# Designing a nanobody against sulfiredoxin

A tyrosine on a helix, neighboring a phenylalanine, marks this site on sulfiredoxin from Sarcoptiformes. All structures and binding effects described here come from computation, and none has been measured.

Target sequence: MSSDKLTSIHTAQIDEIHDVPLIVIRRPIPPVLDEVKVKSLMETYKTNPNQIPPIDVMWIKGSEGGNYYYSFGGCHRFEAVKRLKMEKIKCKLFQTSADDLLFYLGTKPDLK

Starting nanobody: QVQLVESGGGLVRPGGSLRLSCAASGSLSSFFAVGWYRQAPGKQRELVARILREGFAGYADSVKGRFTISRDNAKNAVYLQMNSLKPEDTAVYYCNAGYNLSTKNSYWGQGTQVTVSS

In silico complex, binder last:
């Protein structure tokens, strides 16, 4: 059951989109930016922000209840929002463990 | 509803190379993570390599530097290039695609056998 009506792919949480403050998002990979693309996104954020998909963000609950946010992609969208001095960016959150981060970071951070 | 089909397995001598392919019946771009797992006889299935939707990839320590995962959204396929193969790499290799990093409620292929032997 909760199984739920799992006859299909829609078993994941349906509403994972959140506005997340830029300051809490950790980005361990240096960005490679195309200035034309950044400026185009900045214009779209001003005129029709709903056309821009959310960035993917890994959300980790720490061992003592902290919340940690990691992004490995979306560098142009993140940079555009940053240059526009927006406080938050739309994110699709994917609950993740510190062990899963080890697979990508090469070290397991001690997140409390 | 999504079907994953692996191919490219076979018998190879130590030091050889193989390229595994995973073709999907649905759009791979809708999955957060796509990867390769392997299972040797009598062992638990283990994660080998996994690539995130935006292109960043991770690898098990045992295969770093020898294996490369890639995805081709235009061909709706994921590949595992395996170089410098060792007998320890002998296993059934499974493609997996999921909407998060948990394999619960993810999609699995049927597997392709890789055998590394003289």
């Amino acid at each position: 059951m909760s199984s739920d009506k799992l006859t299909s792919i829609h078993t994941a949480q349906i509403d994972e989109i959140h506005d997340v403050p830029l300051i809490v998002i950790r980005r361990p990979i240096p960005p490679v930016l195309d200035e034309v693309k950044v400026k185009s996104l900045m214009e779209t954020y001003k005129t029709n922000p709903n056309q821009i998909p959310p960035i993917d963000v890994m959300w980790i609950k720490g061992s003592e209840g902290g919340n940690y946010y990691y992004s490995f992609g979306g560098c142009h969208r993140f940079e555009a929002v940053k240059r526009l001095k927006m406080e938050k960016i739309k994110c699709k959150l994917f609950q993740t463990s510190a062990d899963d981060l080890l697979f990508y970071l090469g070290t397991k951070p001690d997140l409390k | 509803q999504v079907q994953l089909v692996e191919s490219g397995g076979g018998l190879v001598r130590p030091g050889g190379s193989l390229r595994l392919s995973c073709a999907a019946s649905g759009s791979l771009s809708s999955f957060f993570a796509v990867g390769w797992y392997r299972q040797a006889p009598g062992k638990q299935r283990e994660l080998v390599a996994r690539i995130l939707r935006e292109g960043f990839a991770g690898y098990a320590d045992s295969v770093k530097g020898r294996f490369t995962i890639s995805r081709d959204n235009a061909k709706n396929a994921v590949y595992l290039q395996m170089n410098s193969l060792k007998p320890e790499d002998t296993a059934v290799y499974y493609c997996n695609a999921g909407y998060n990093l948990s394999t619960k409620n993810s999609y699995w292929g049927q597997g392709t056998q890789v055998t590394v032997s003289s």

Numbering runs sequentially along each chain, without an antibody scheme. The tyrosine is target Y104, and the binder's CDR2 loop meets it with L52 and F56. Each design mutates the template, meaning the best binder so far, which is initially the starting nanobody.

## Design 1

Problem: What do F56Y and G58A do together in CDR2?

Solution: The predicted effect is negative, so the template stays. Y56 keeps phenylalanine's contacts with target I29, F72 and Y104 and adds a hydrogen bond to the Y104 backbone. A58 rests against target F103 and Y104, which glycine only grazes. These apparent gains do not explain the setback.

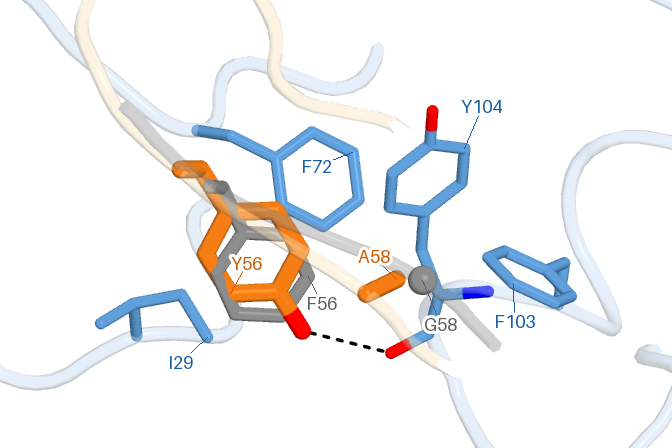
F56Y and G58A beside target I29, F72, F103 and Y104, with old side chains gray, new ones orange and target residues blue. Each close-up shows one of several predicted models, with close polar atoms joined by dashes; a bond that most other predictions lack is treated as absent in the text.

## Design 2

Problem: How does a larger ring in CDR3, Y99W, fare?

Solution: The prediction is essentially unchanged, and Y99 stays. Either ring merely brushes target F94, suggesting a peripheral position.

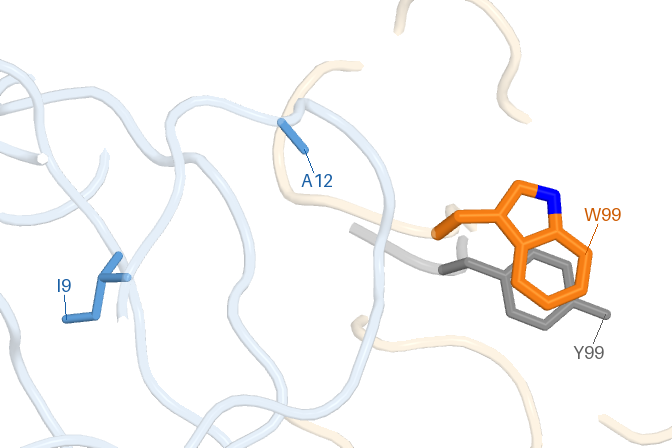
Y99W with target I9 and A12.

## Design 3

Problem: What follows from R50S and A57L in CDR2?

Solution: The design comes out far behind in the prediction and cannot be placed reliably. Serine cannot form R50's salt bridge with target D100, and leucine adds bulk where A57 skims target Y104. Either could be responsible.

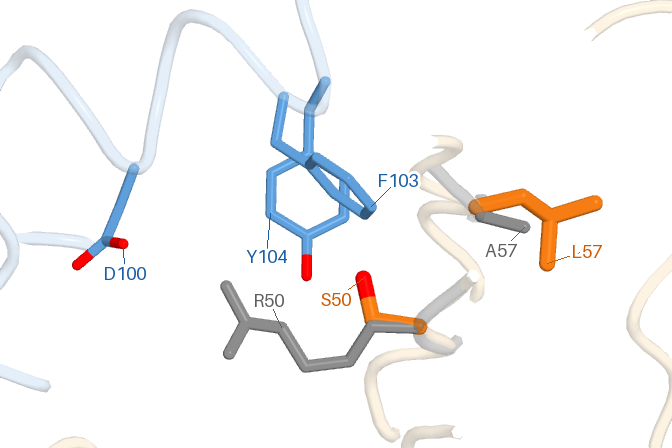
R50S and A57L overlaid on the template's pose, with target D100, F103 and Y104.

## Design 4

Problem: What if F56Y accompanies F32L in CDR1?

Solution: The pair outperforms in silico and enters the template. L32 retains the contacts with target D56, M58 and F94, while Y56 again bonds to the target Y104 backbone. Among other gains, binder N100 hydrogen-bonds to the backbone of target Q95. Leucine may let the loops settle differently, but neither mutation is tested alone.

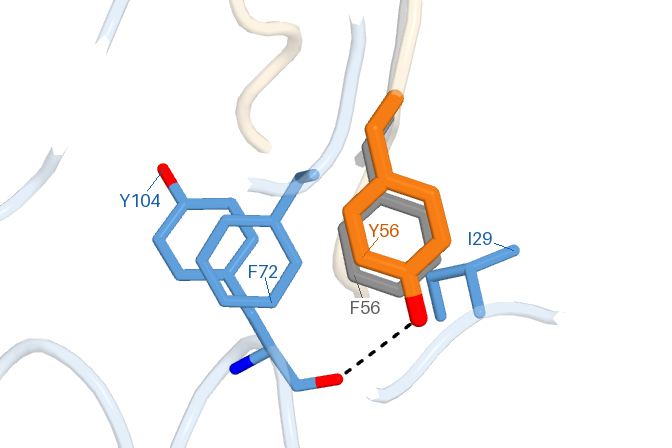
F56Y with target I29, F72 and Y104.

## Design 5

Problem: How do two positive charges, A33K in CDR1 and Y56R in CDR2, affect the template?

Solution: The modelled interaction gets much weaker, with no dependable binding geometry. A33 lies at the edge of target Y104, and Y56 sits against target I29, F72 and Y104. Long, charged side chains probably suit this largely nonpolar patch poorly.

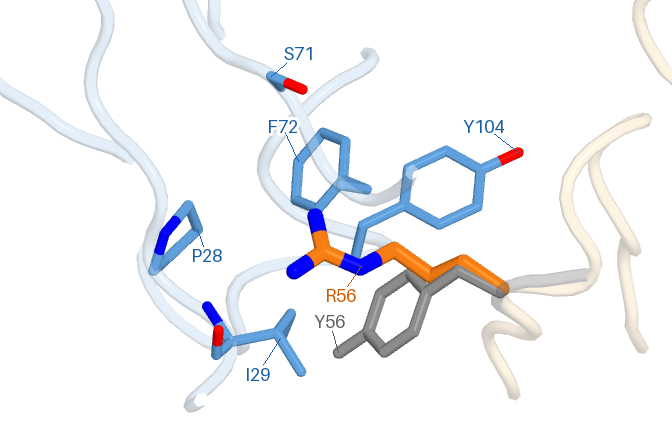
Y56R overlaid on the template's pose, with target I29, F72 and Y104.

## Design 6

Problem: What happens when E54L removes a charge from CDR2?

Solution: The design is predicted to bind far worse. Leucine still touches target G73 but loses glutamate's salt bridge to target R77 and hydrogen bond to the target D56 backbone. Those polar contacts apparently outweigh any repulsion between binder E54 and target D56.

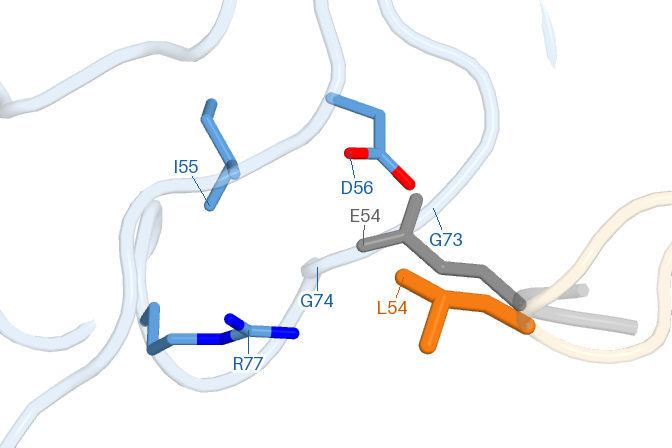
E54L with target D56, G73, G74 and R77.

## Design 7

Problem: What does an aromatic ring do in CDR1, through L32Y?

Solution: It underperforms in silico. Tyrosine meets target D56, M58 and F94 as leucine does, but binder N100 loses its bond to target Q95. The larger side chain may nudge CDR3.

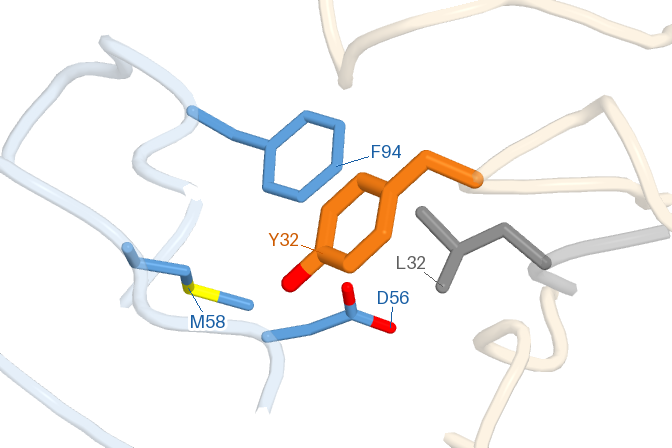
L32Y with target D56, M58 and F94.

## Design 8

Problem: How does reverting with L32F combine with G58R in CDR2?

Solution: The predicted effect is strongly negative, and the binder's placement becomes uncertain. F32 fits against target D56, M58 and F94 in the starting design, so suspicion falls on arginine beside target F103 and Y104, although its effect is not isolated.

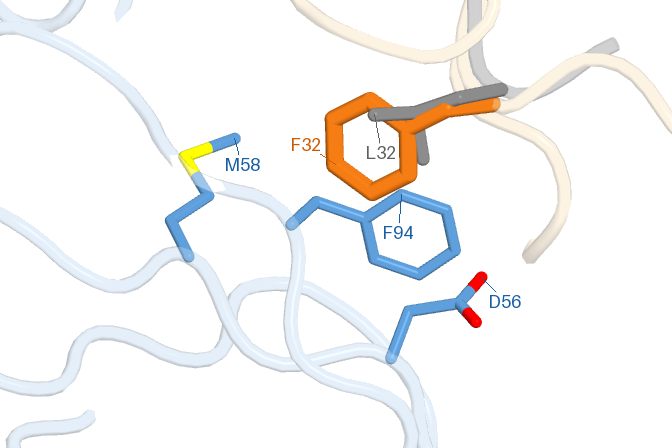
L32F with target D56, M58 and F94.

## Design 9

Problem: What comes of trimming CDR2 and CDR3 with A57G and L101A?

Solution: The modelled interaction gets weaker. G57 gives up a faint contact with target Y104. A101 still reaches target M58 and T96 but, unlike leucine, misses D100 and Y104. Less buried surface is a plausible cause.

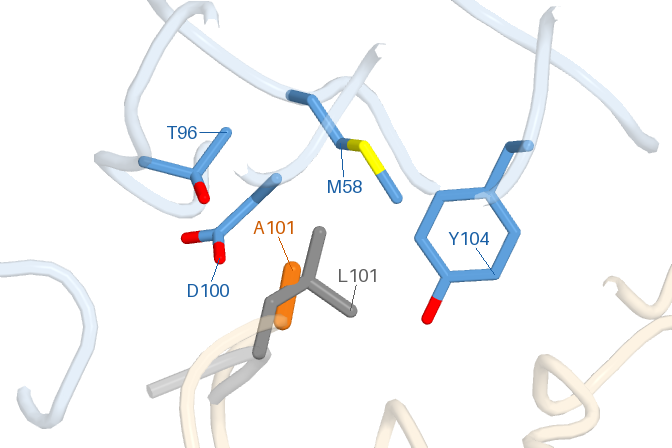
L101A with target M58, T96, D100 and Y104.

## Design 10

Problem: Where do R50L and Y59N, both in CDR2, leave the design?

Solution: It comes out far behind in the prediction, without a trustworthy complex. In this template, R50 only grazes target F103 and Y104, and Y59 skims target F103. Such light contacts do not explain so large a loss.

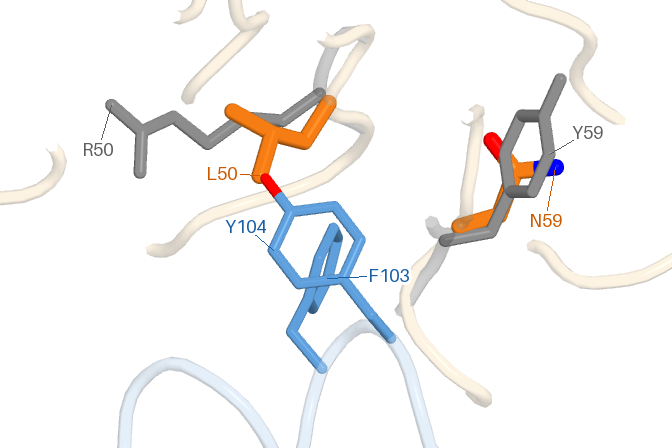
R50L and Y59N overlaid on the template's pose, with target F103 and Y104.

## Design 11

Problem: How does CDR3 respond to Y99L and L101N?

Solution: This design is predicted to bind worse. Position 99 stays marginal, while N101 holds none of leucine's contacts with target M58, T96, D100 and Y104. Binder E54 and N100 also lose hydrogen bonds. A polar amide seems a poor match for this mostly hydrophobic surface.

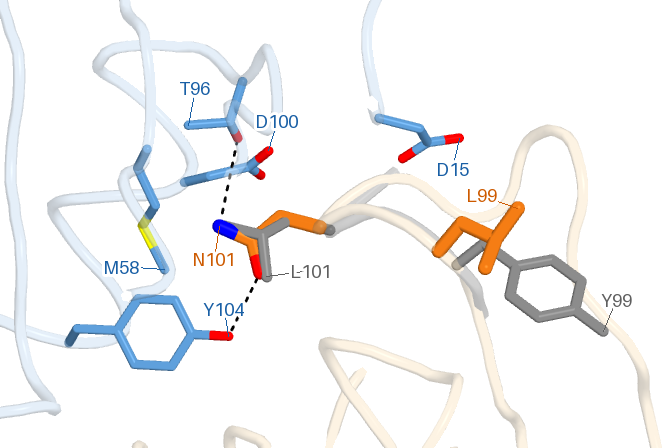
L101N and Y99L with target D15, M58, T96, D100 and Y104.

## Design 12

Problem: What about adding rings to CDR2 with R53Y and G58F?

Solution: The pair underperforms badly in silico, and no reliable arrangement emerges. Tyrosine cannot reproduce R53's salt bridge with target D56, and a rigid ring replacing glycine may crowd target F103 and Y104. The two effects cannot be separated.

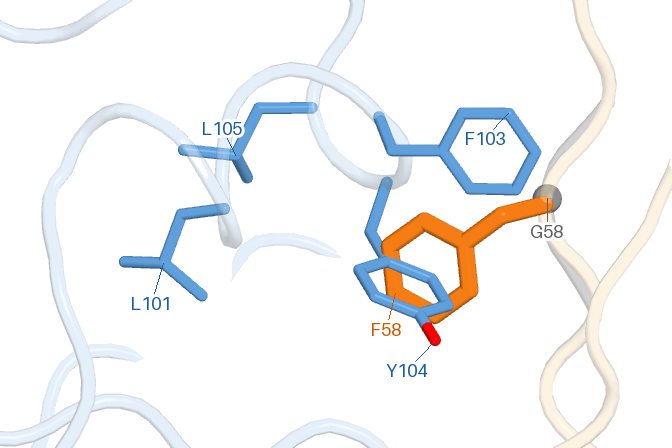
G58F overlaid on the template's pose, with target L101, F103, Y104 and L105.

## Design 13

Problem: What results from G58M in CDR2 with L101Y in CDR3?

Solution: The design comes out about level in the prediction, so the template stays. The new methionine lies against target F103 and Y104. Y101 trades target T96 and D100 for V57 and F94, and gains a backbone hydrogen bond with target Y104. Binder L32 loses touch with target M58, so gains and costs may cancel.

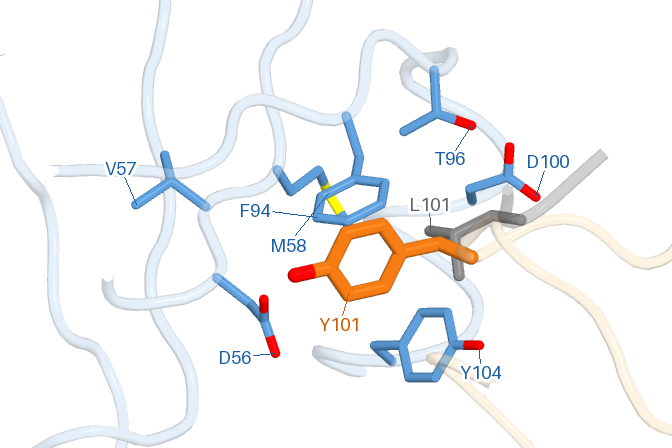
L101Y with target V57, M58, F94 and Y104.

## Design 14

Problem: And what if those positions take G58A and L101F?

Solution: The modelled interaction gets stronger, and both mutations join the template. A58 fits against target F103 and Y104. F101 leaves target T96 and D100, spans target D56, V57, M58, F94 and Y104, and makes a backbone hydrogen bond with that tyrosine. A methyl and a nonpolar ring may fill the space well, though this pairing cannot divide the credit.

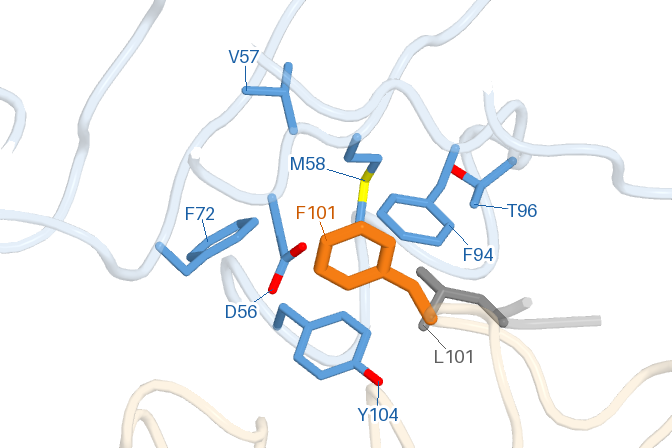
L101F with target D56, V57, M58, F94 and Y104.

## Design 15

Problem: How do E54Y and Y56I play out in CDR2?

Solution: The design is predicted to bind far worse and finds no convincing position. Y54 cannot form glutamate's salt bridge to target R77, and I56 lacks the hydroxyl that reaches the target Y104 backbone. Both losses could contribute.

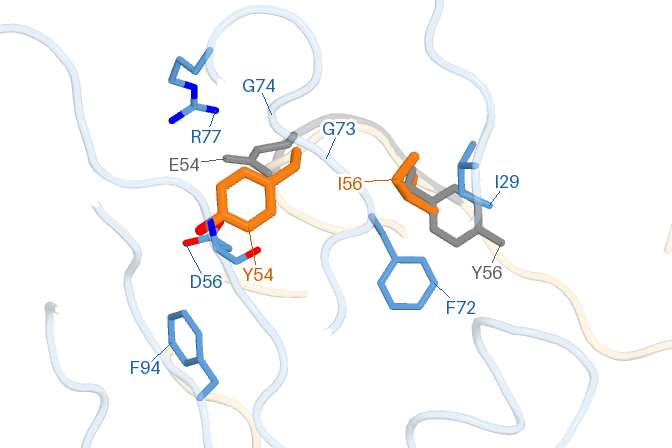
E54Y and Y56I overlaid on the template's pose, with target I29, F72, G74 and R77.

## Design 16

Problem: What does N100T, a swap between polar residues, do in CDR3?

Solution: It comes out ahead in the prediction and is carried forward. Threonine keeps asparagine's contact with target F94 but drops the bond to target Q95. Meanwhile, binder T103 gains backbone and side-chain hydrogen bonds with target D100. The branched threonine may help indirectly by reshaping the loop.

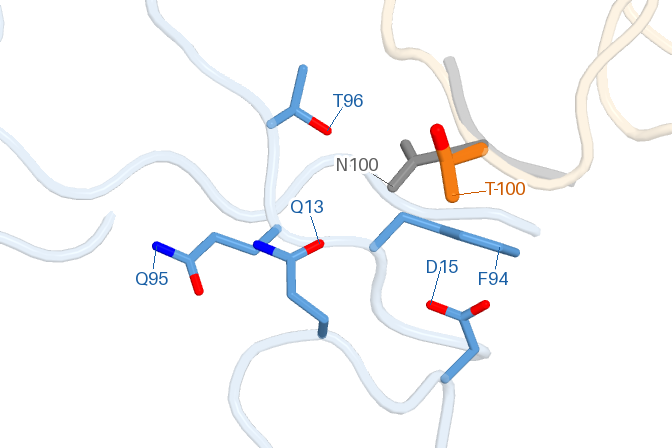
N100T with target F94, Q95 and T96.

## Design 17

Problem: How does the new template take E54F in CDR2?

Solution: The predicted effect is negative. The ring touches target G73 but forfeits the salt bridge to target R77 and the hydrogen bond to the target G74 backbone. Binder F101 also slips from target D56 and V57. As with E54L, nonpolar contact appears unable to replace the carboxylate.

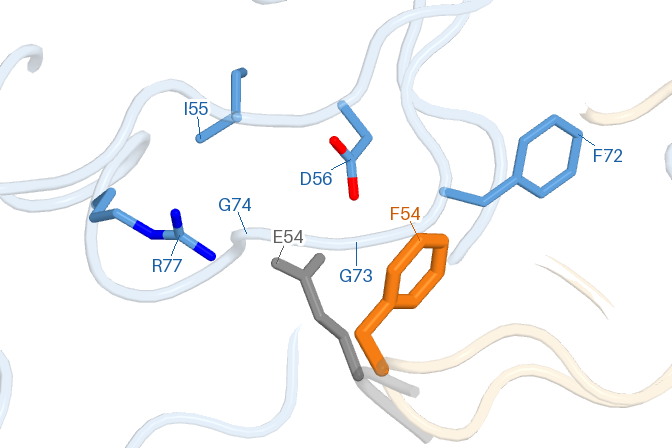
E54F with target D56, G73, G74 and R77.

## Design 18

Problem: What if E54F comes with the CDR3 reversion F101L?

Solution: The design underperforms heavily in silico and has no credible placement. Since E54F alone costs less, the ring at binder position 101 probably helps hold the complex through target M58, F94 and Y104, at least when glutamate is absent.

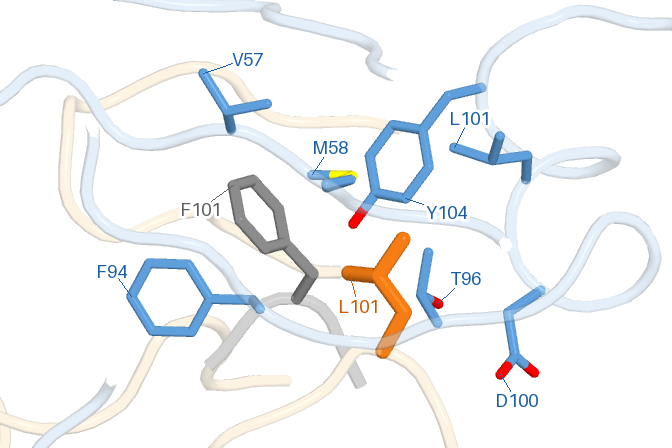
F101L with target V57, M58, F94 and Y104.

## The final design

Design 16 is the overall best and is predicted to bind far better than the start, with a confidently modelled interface. It carries F32L, F56Y, G58A, N100T and L101F.

Final sequence: QVQLVESGGGLVRPGGSLRLSCAASGSLSSFLAVGWYRQAPGKQRELVARILREGYAAYADSVKGRFTISRDNAKNAVYLQMNSLKPEDTAVYYCNAGYTFSTKNSYWGQGTQVTVSS

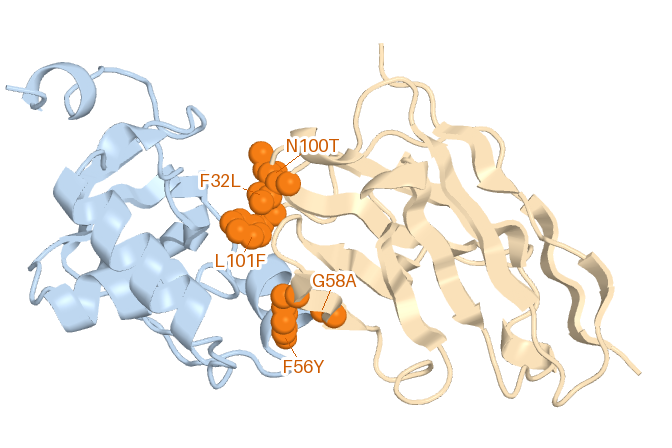
The whole final complex, with the target pale blue, the binder pale orange and side chains that differ from the start as orange spheres.

## What this target wants

The predictions favor surrounding target Y104 with aromatic and nonpolar groups. On the binder, that means tyrosine at 56, whose hydroxyl reaches the target backbone, leucine at 52, a small alanine at 58, and phenylalanine at 101, which also covers target M58 and F94. Context matters, since F56Y and G58A lose as a pair, yet each succeeds with another partner.

They also favor glutamate at binder 54, facing target R77, leucine at 32, and threonine at 100, accompanied by bonds from binder T103 to target D100. Binder R53 pairs with target D56, and binder R50 lies against target F103 and Y104. Both arginines seem worth keeping, though the evidence comes only from double mutations.

The predictions disfavor hydrophobic replacements at binder 54 and tyrosine at 32. Less certainly, they warn against small or amide side chains at 101, and against new positive charges at 33, 56 or 58 beside the target's aromatic patch.